Design review of a minibinder against TsaE

The target was the tRNA threonylcarbamoyladenosine biosynthesis protein TsaE from Gammaproteobacteria.

Target sequence: MSDKTLNLQSETQTLELGTALAAIVRPPLVIHLEGELGAGKTTLSRALVQGLGHQGHVKSPTYTLVEPYELENVSVYHFDLYRLADPEELEFMGIRDYFSDQSLCLVEWPSKGQGVLPPADLTITLSYQGEGRCVTLSSHSTKGEAILEQL

Starting binder: GIEEAIERIEELAEEGRVEELERLLEEVPRFVEARAYYDEENRAYYRVQAKIFYSALRRFRRASPRSDEYRRIARFFVRMLNRLVELERAQ

Folding the sequences together gives this model.
């Protein structure tokens, strides 16, 4: 398992990272997105989903819990667990049904679902660094490691 | 509408009216599926919401009446319906 750290100077560079990931990720994949509110998790997610072929707006699903994107060759499920009352709610919703061979799952605020969420292949942590961002990508599987090697 | 259903779910759960509550909860995912049929732009979203409610309904039917799990599932329905109302009001 390895880490890769990037220093991003602007929102444009966050978007570029999302687009670069879209070119190399393939289902099945689980990505956990960590970071403070406003750190760029949704910006990165938007670029990734749009890079995979979605045309239209992408907002964090803070109120809706999960937003699906049924794309040509992949189903993307974007979870935002910020408002999750407790991890048991993920069981009530049948969370395991969203982790299939055709699925790319993006999970914001994954700690809210600890104990119920499947393990991530890749964790992406965004933190403030002055006016920019420090982004750490951590692999947790052979698939995650392969993604880091291609960045 | 949905707000009246929310109030009714809360009342039935508090009063322990299990059969009436189950019948009301059965209608929730059917209502959400109807939204998927009529709203092509948001069809995938409504299908996922319906799946969520069906999953919760299956667990509700297995829970002991008036148990902690029974009450937590009823509250989950209410929270998810409130989220749906908030989303629809934002659009």
């Amino acid at each position: 398992m390895s880490d890769k750290t990037l220093n991003l100077q602007s929102e444009t560079q966050t978007l570029e990272l999302g687009t670069a990931l879209a070119a190399i990720v393939r289902p099945p994949l689980v990505i956990h997105l960590e970071g403070e509110l406003g750190a760029g998790k949704t910006t990165l997610s938007r670029a990734l989903v749009q890079g995979l072929g979605h045309q239209g707006h992408v907002k964090s699903p803070t109120y809706t819990l999960v937003e699906p994107y049924e794309l040509e060759n992949v189903s993307v499920y974007h979870f935002d667990l910020y408002r999750l009352a407790d991890p048991e709610e993920l069981e009530f919703m049948g969370i395991r049904d969203y982790f299939s061979d055709q699925s790319l799952c993006l999970v914001e605020w994954p700690s809210k679902g600890q104990g119920v969420l499947p393990p991530a292949d890749l964790t992406i942590t965004l933190s403030y660094q002055g006016e920019g961002r420090c982004v750490t990508l951590s692999s947790h599987s052979t698939k995650g490691e392969a993604i880091l090697e291609q960045l | 509408g949905i707000e009246e259903a929310i109030e009714r779910i809360e009342e039935l759960a508090e009063e322990g009216r299990v059969e009436e509550l189950e019948r009301l909860l059965e209608e929730v995912p059917r209502f959400v599926e109807a939204r998927a049929y009529y709203d092509e732009e948001n069809r995938a979203y409504y299908r996922v919401q319906a799946k969520i409610f069906y999953s919760a309904l299956r667990r509700f039917r297995r829970a002991s009446p008036r148990s902690d799990e029974y009450r937590r599932i009823a509250r989950f329905f209410v929270r998810m319906l409130n989220r749906l109302v908030e989303l629809e009001r934002a659009q």

All structures and effects of sequence changes were inferred by computational prediction, not measured.

The first mutant, S55->K in binder helix 3, ranked worse than the start. Serine had hydrogen-bonded to the backbone of target F92 and G94. Lysine stayed against target M93 and reached D97 for a salt bridge, but lost those hydrogen bonds, which suggests that a short hydroxyl side chain suited the site better.

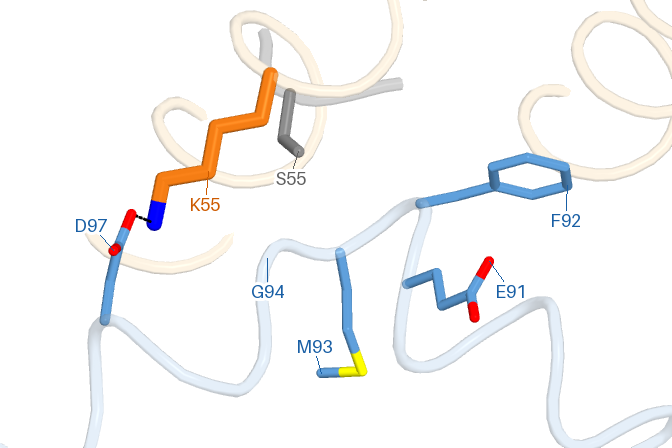
S55->K near target F92, G94 and D97, with the old side chain gray, the new one orange and target residues blue. The close-ups each come from a single predicted structure, whose polar contacts are dashed; some don't hold up in repeat predictions, and the text doesn't count them.

Combining A44->V, E69->T and R72->E was predicted to be strongly deleterious. Valine leaned on target P68 and E70, and threonine removed a negative charge near target E88. Glutamate at 72, however, replaced a salt bridge to E88 with like charges, a plausible cause that this mutant did not isolate.

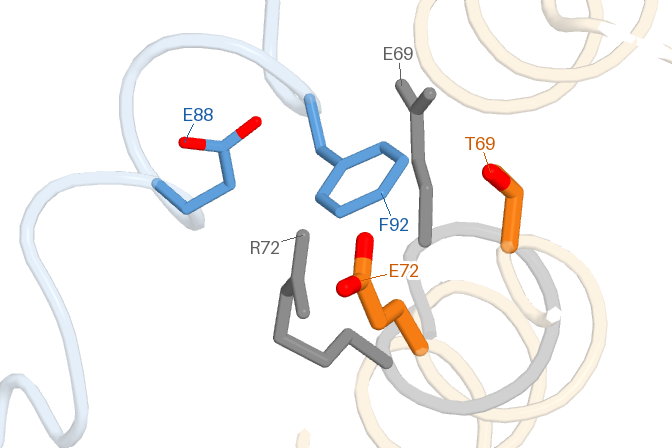
R72->E and E69->T with target E88 and F92.

A44->K, in helix 3, was expected to enhance affinity and became the current lead. Like alanine, lysine only grazed target P68 and E70, so the contacts did not explain the gain.

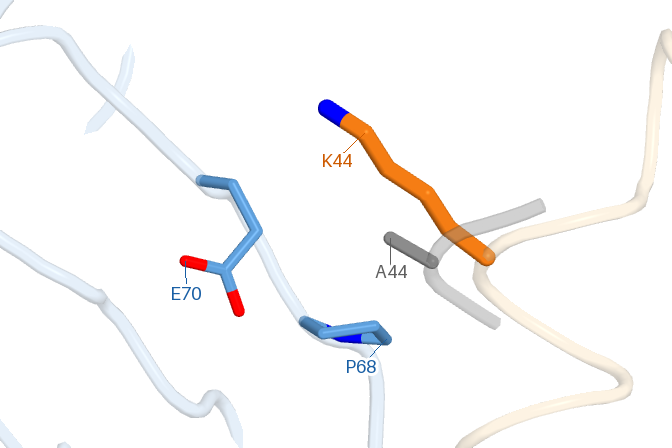
A44->K with target P68 and E70.

In helix 4, E86->D was predicted to be neutral and was not kept. The shorter acid still rested on target Y63 but lost the salt bridge to target R83, which therefore seemed dispensable.

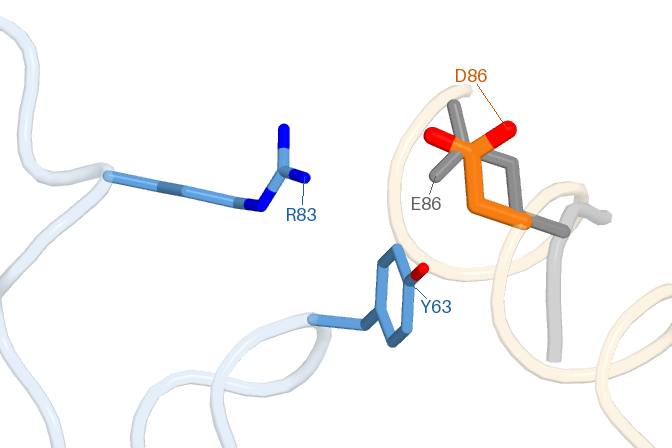
E86->D with target Y63 and R83.

The mutant carrying R59->Q, R79->V and R83->K ranked below the current lead. Glutamine traded a salt bridge to target E91 for hydrogen bonds to the backbone of E91 and F92. Valine gave up the salt bridge to target E89, while lysine lost the packing on target Y63 and the hydrogen bond to target R83's backbone. Any of these could have contributed.

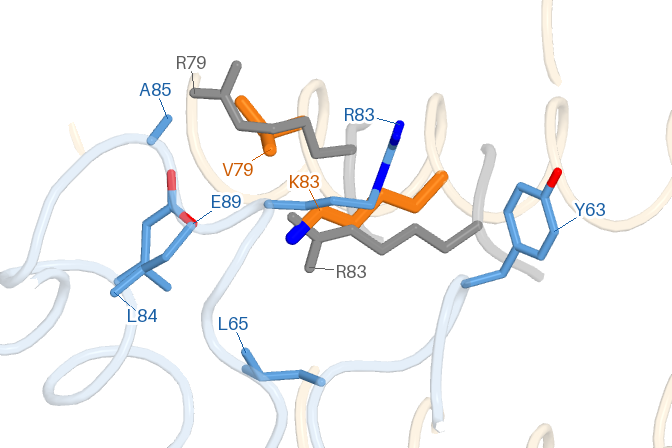
R83->K and R79->V with target Y63, R83, A85 and E89.

Together, Y45->H, S55->F and A56->W were expected to reduce affinity sharply. The binder could not be placed reliably, leaving no new contacts to interpret. Binder S55 and A56 had lain close to the backbone of target F92, so large rings there may not have fitted, although Y45's contact with target T64 was also at stake.

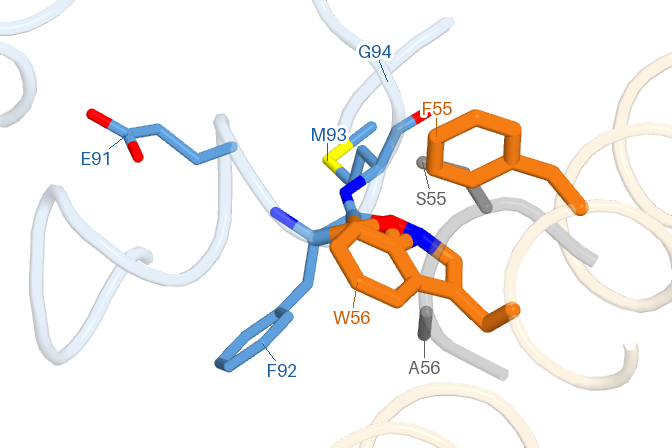
S55->F and A56->W with target E91, F92, M93 and G94.

V48->A, E69->M and F76->I together ranked far worse. Alanine no longer reached target P68 and Y98, and methionine made no lasting contact. Isoleucine kept target F92 but exchanged E89 and M93 for D86. The binder shifted, losing hydrogen bonds from S55 to target G94 and from A56 to target F92, perhaps because smaller side chains no longer held it in register.

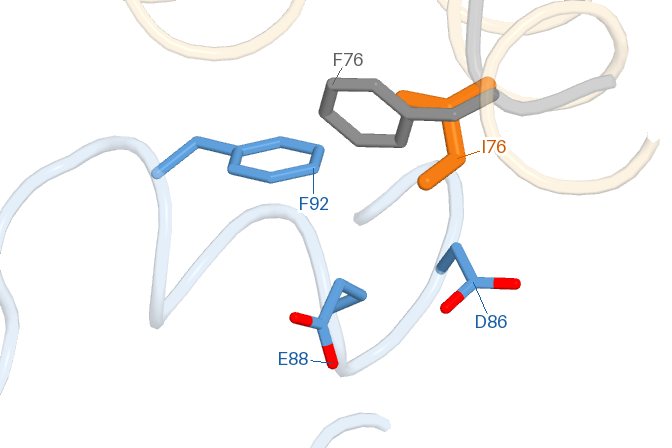
F76->I with target D86, E88 and F92, the old binder overlaid on the new pose.

The swap K44->H was predicted to be deleterious. Histidine settled against target P68 more firmly than lysine had, so closer packing was not enough. A flexible positive charge may have been preferable near target E67 and E70.

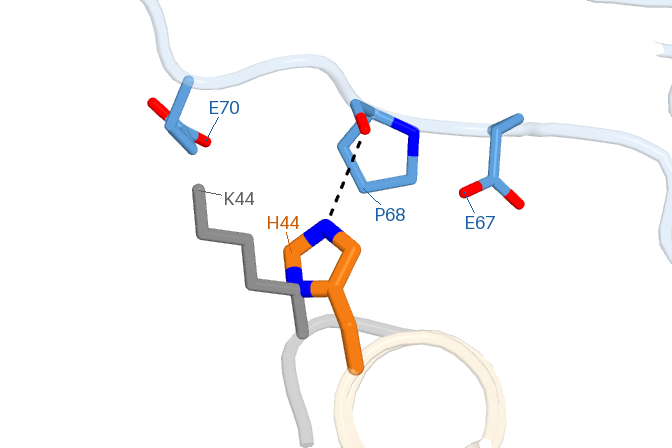
K44->H with target E67, P68 and E70.

With R72->Y, in helix 4, expected affinity fell steeply. Tyrosine touched target D86, E88 and F92 and hydrogen-bonded to D86, but could not form arginine's salt bridge to E88. As with the earlier glutamate, the result pointed to a need for positive charge beside this acidic stretch.

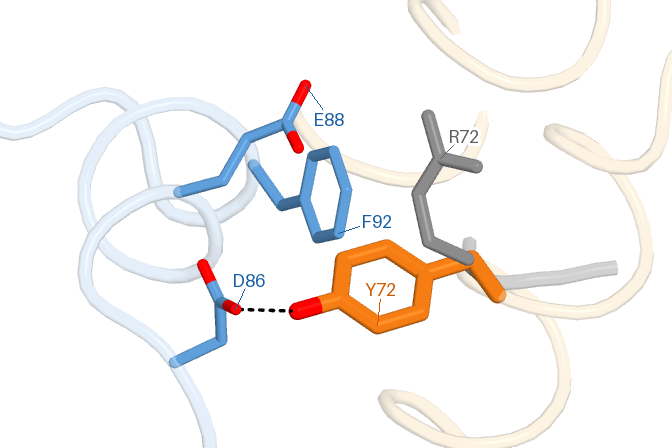
R72->Y with target D86, E88 and F92.

F76->I on its own ranked far worse than the current lead. Phenylalanine had spanned target E89, F92 and M93, whereas isoleucine met D86, E88 and F92. Binder S55 also lost its hold on target M93 and G94. The broad ring probably helped seat both helices, and its loss could have accounted for the earlier triple mutant's drop.

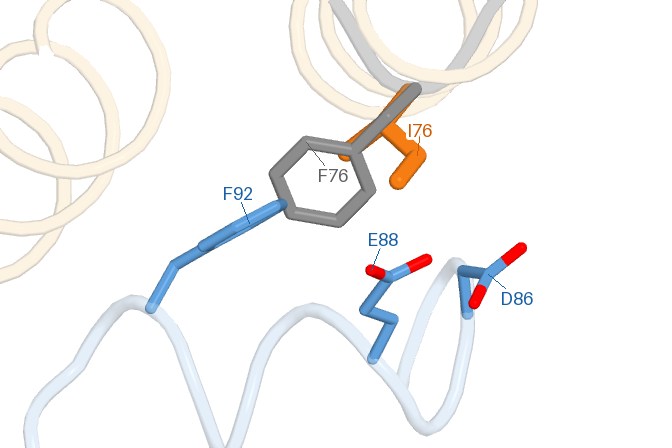
F76->I with target D86, E88 and F92, the old binder superimposed on the new pose.

Swapping binder R83->N left the ranking about the same, and arginine stayed. Asparagine still lay against target Y63 and hydrogen-bonded to target R83, while binder R79 picked up a bond to that residue's backbone. Charge at binder position 83 thus seemed unnecessary.

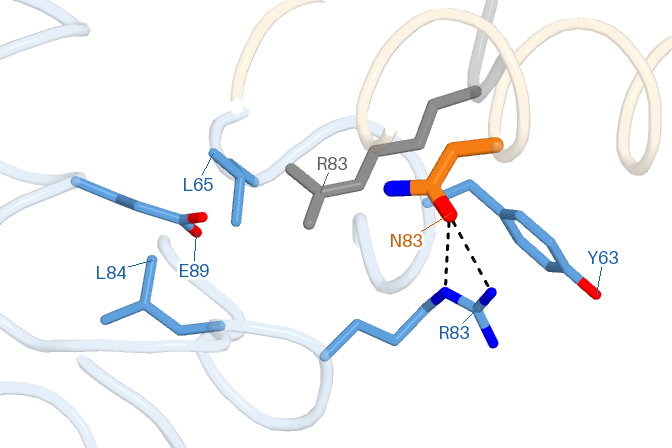
Binder R83->N with target Y63, R83 and E89.

A mutant with I52->Y, A56->I and R59->T was predicted to be highly deleterious. Tyrosine met target V66 instead of M93, isoleucine lost alanine's backbone hydrogen bond to target F92, and threonine bonded to that backbone but lost the E91 salt bridge. Binder S55 also lost its contacts with target F92, M93 and G94. Added bulk at 52 and 56 may have pushed helix 3 away, though neither swap was tested alone.

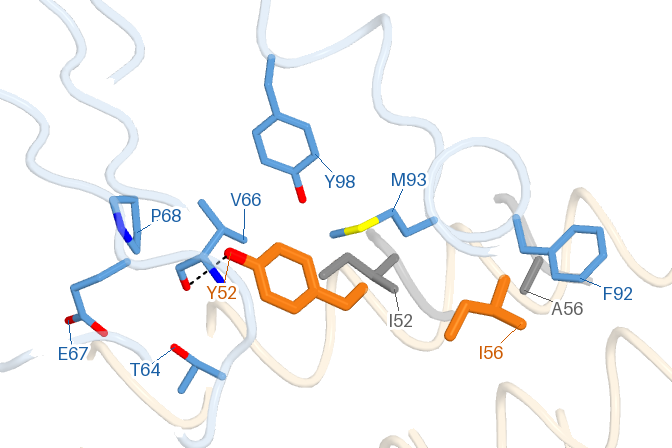
I52->Y and A56->I with target V66, F92 and M93.

Y45->N, Q49->L and R72->W jointly ranked much worse. Asparagine and leucine both contacted target T64, and binder K44 gained a salt bridge to target E67. Tryptophan covered target D86, E88 and F92 without pairing with E88's charge, consistent with the other replacements of R72, although the accompanying swaps may have shared the blame.

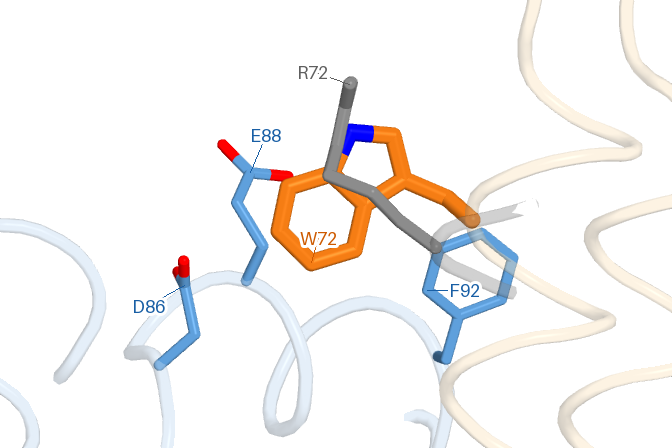
R72->W with target D86, E88 and F92.

R59->M, in helix 3, was predicted to be neutral and was not carried forward. Methionine preserved the packing against target E91 and F92 without the salt bridge to E91. Arginine had apparently contributed mainly through its hydrocarbon stem.

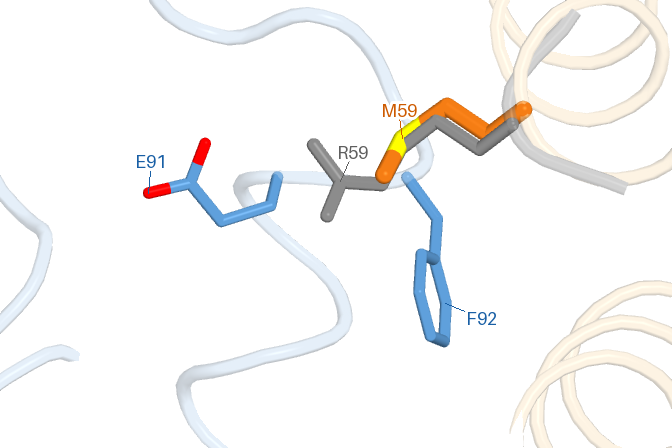
R59->M with target E91 and F92.

The combination of E41->R, V48->T and R59->L was expected to enhance affinity and became the current lead. Binder position 41, in a loop, had no persistent target contact before or after. Threonine rested on target V66 and P68 rather than P68 and Y98, and leucine gave target F92 a nonpolar partner. Binder K44 also formed a salt bridge to target E67, and binder L87 met target Y63. No single swap could be credited.

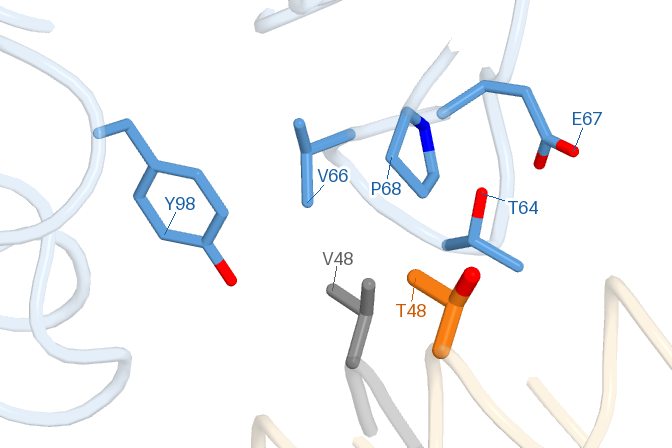
V48->T with target V66, P68 and Y98.

Made on that design, S55->N, F76->H and L87->F ranked far worse. Asparagine kept the hydrogen bond to target F92's backbone but lost those to M93 and G94. Histidine hydrogen-bonded to target E89 but no longer reached M93, and phenylalanine at 87 lost touch with target Y63. The changes at 55 and 76 echoed earlier losses, but their shares could not be separated.

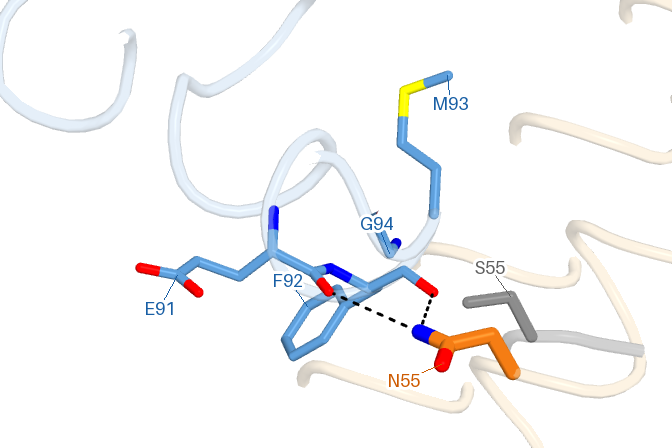
S55->N with target F92, M93 and G94.

The best design overall carried E41->R, A44->K, V48->T and R59->L. It ranked far better than the start, with a confidently predicted interface.

Final binder: GIEEAIERIEELAEEGRVEELERLLEEVPRFVEARAYYDERNRKYYRTQAKIFYSALRLFRRASPRSDEYRRIARFFVRMLNRLVELERAQ

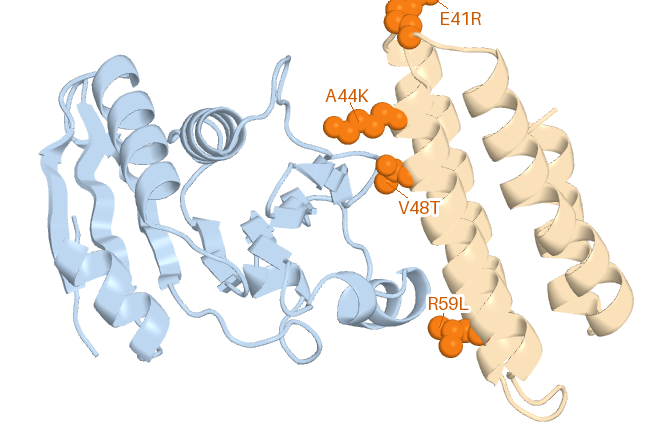
The final complex, with the target pale blue, the binder pale orange and side chains changed from the start as orange spheres.

The predictions favored a binder that enclosed target F92 and M93 between helices 3 and 4. Single swaps gave the clearest support to the aromatic F76 on those residues, the positive R72 beside target E88, and the small hydroxyl of S55 against the backbone from target F92 to G94. Combined swaps also argued, less directly, for keeping binder I52 on target M93, a small A56 against target F92, and R79 paired with target E89.

Toward the edges, the predictions favored lysine at binder position 44, near target E67 and P68. They accommodated threonine at 48, nonpolar methionine or leucine at 59, asparagine at 83 and aspartate at 86. They disfavored bulk at 52, 55 and 56, acidic or aromatic residues at 72, and smaller replacements for F76. New contacts elsewhere did not compensate for disturbing this core.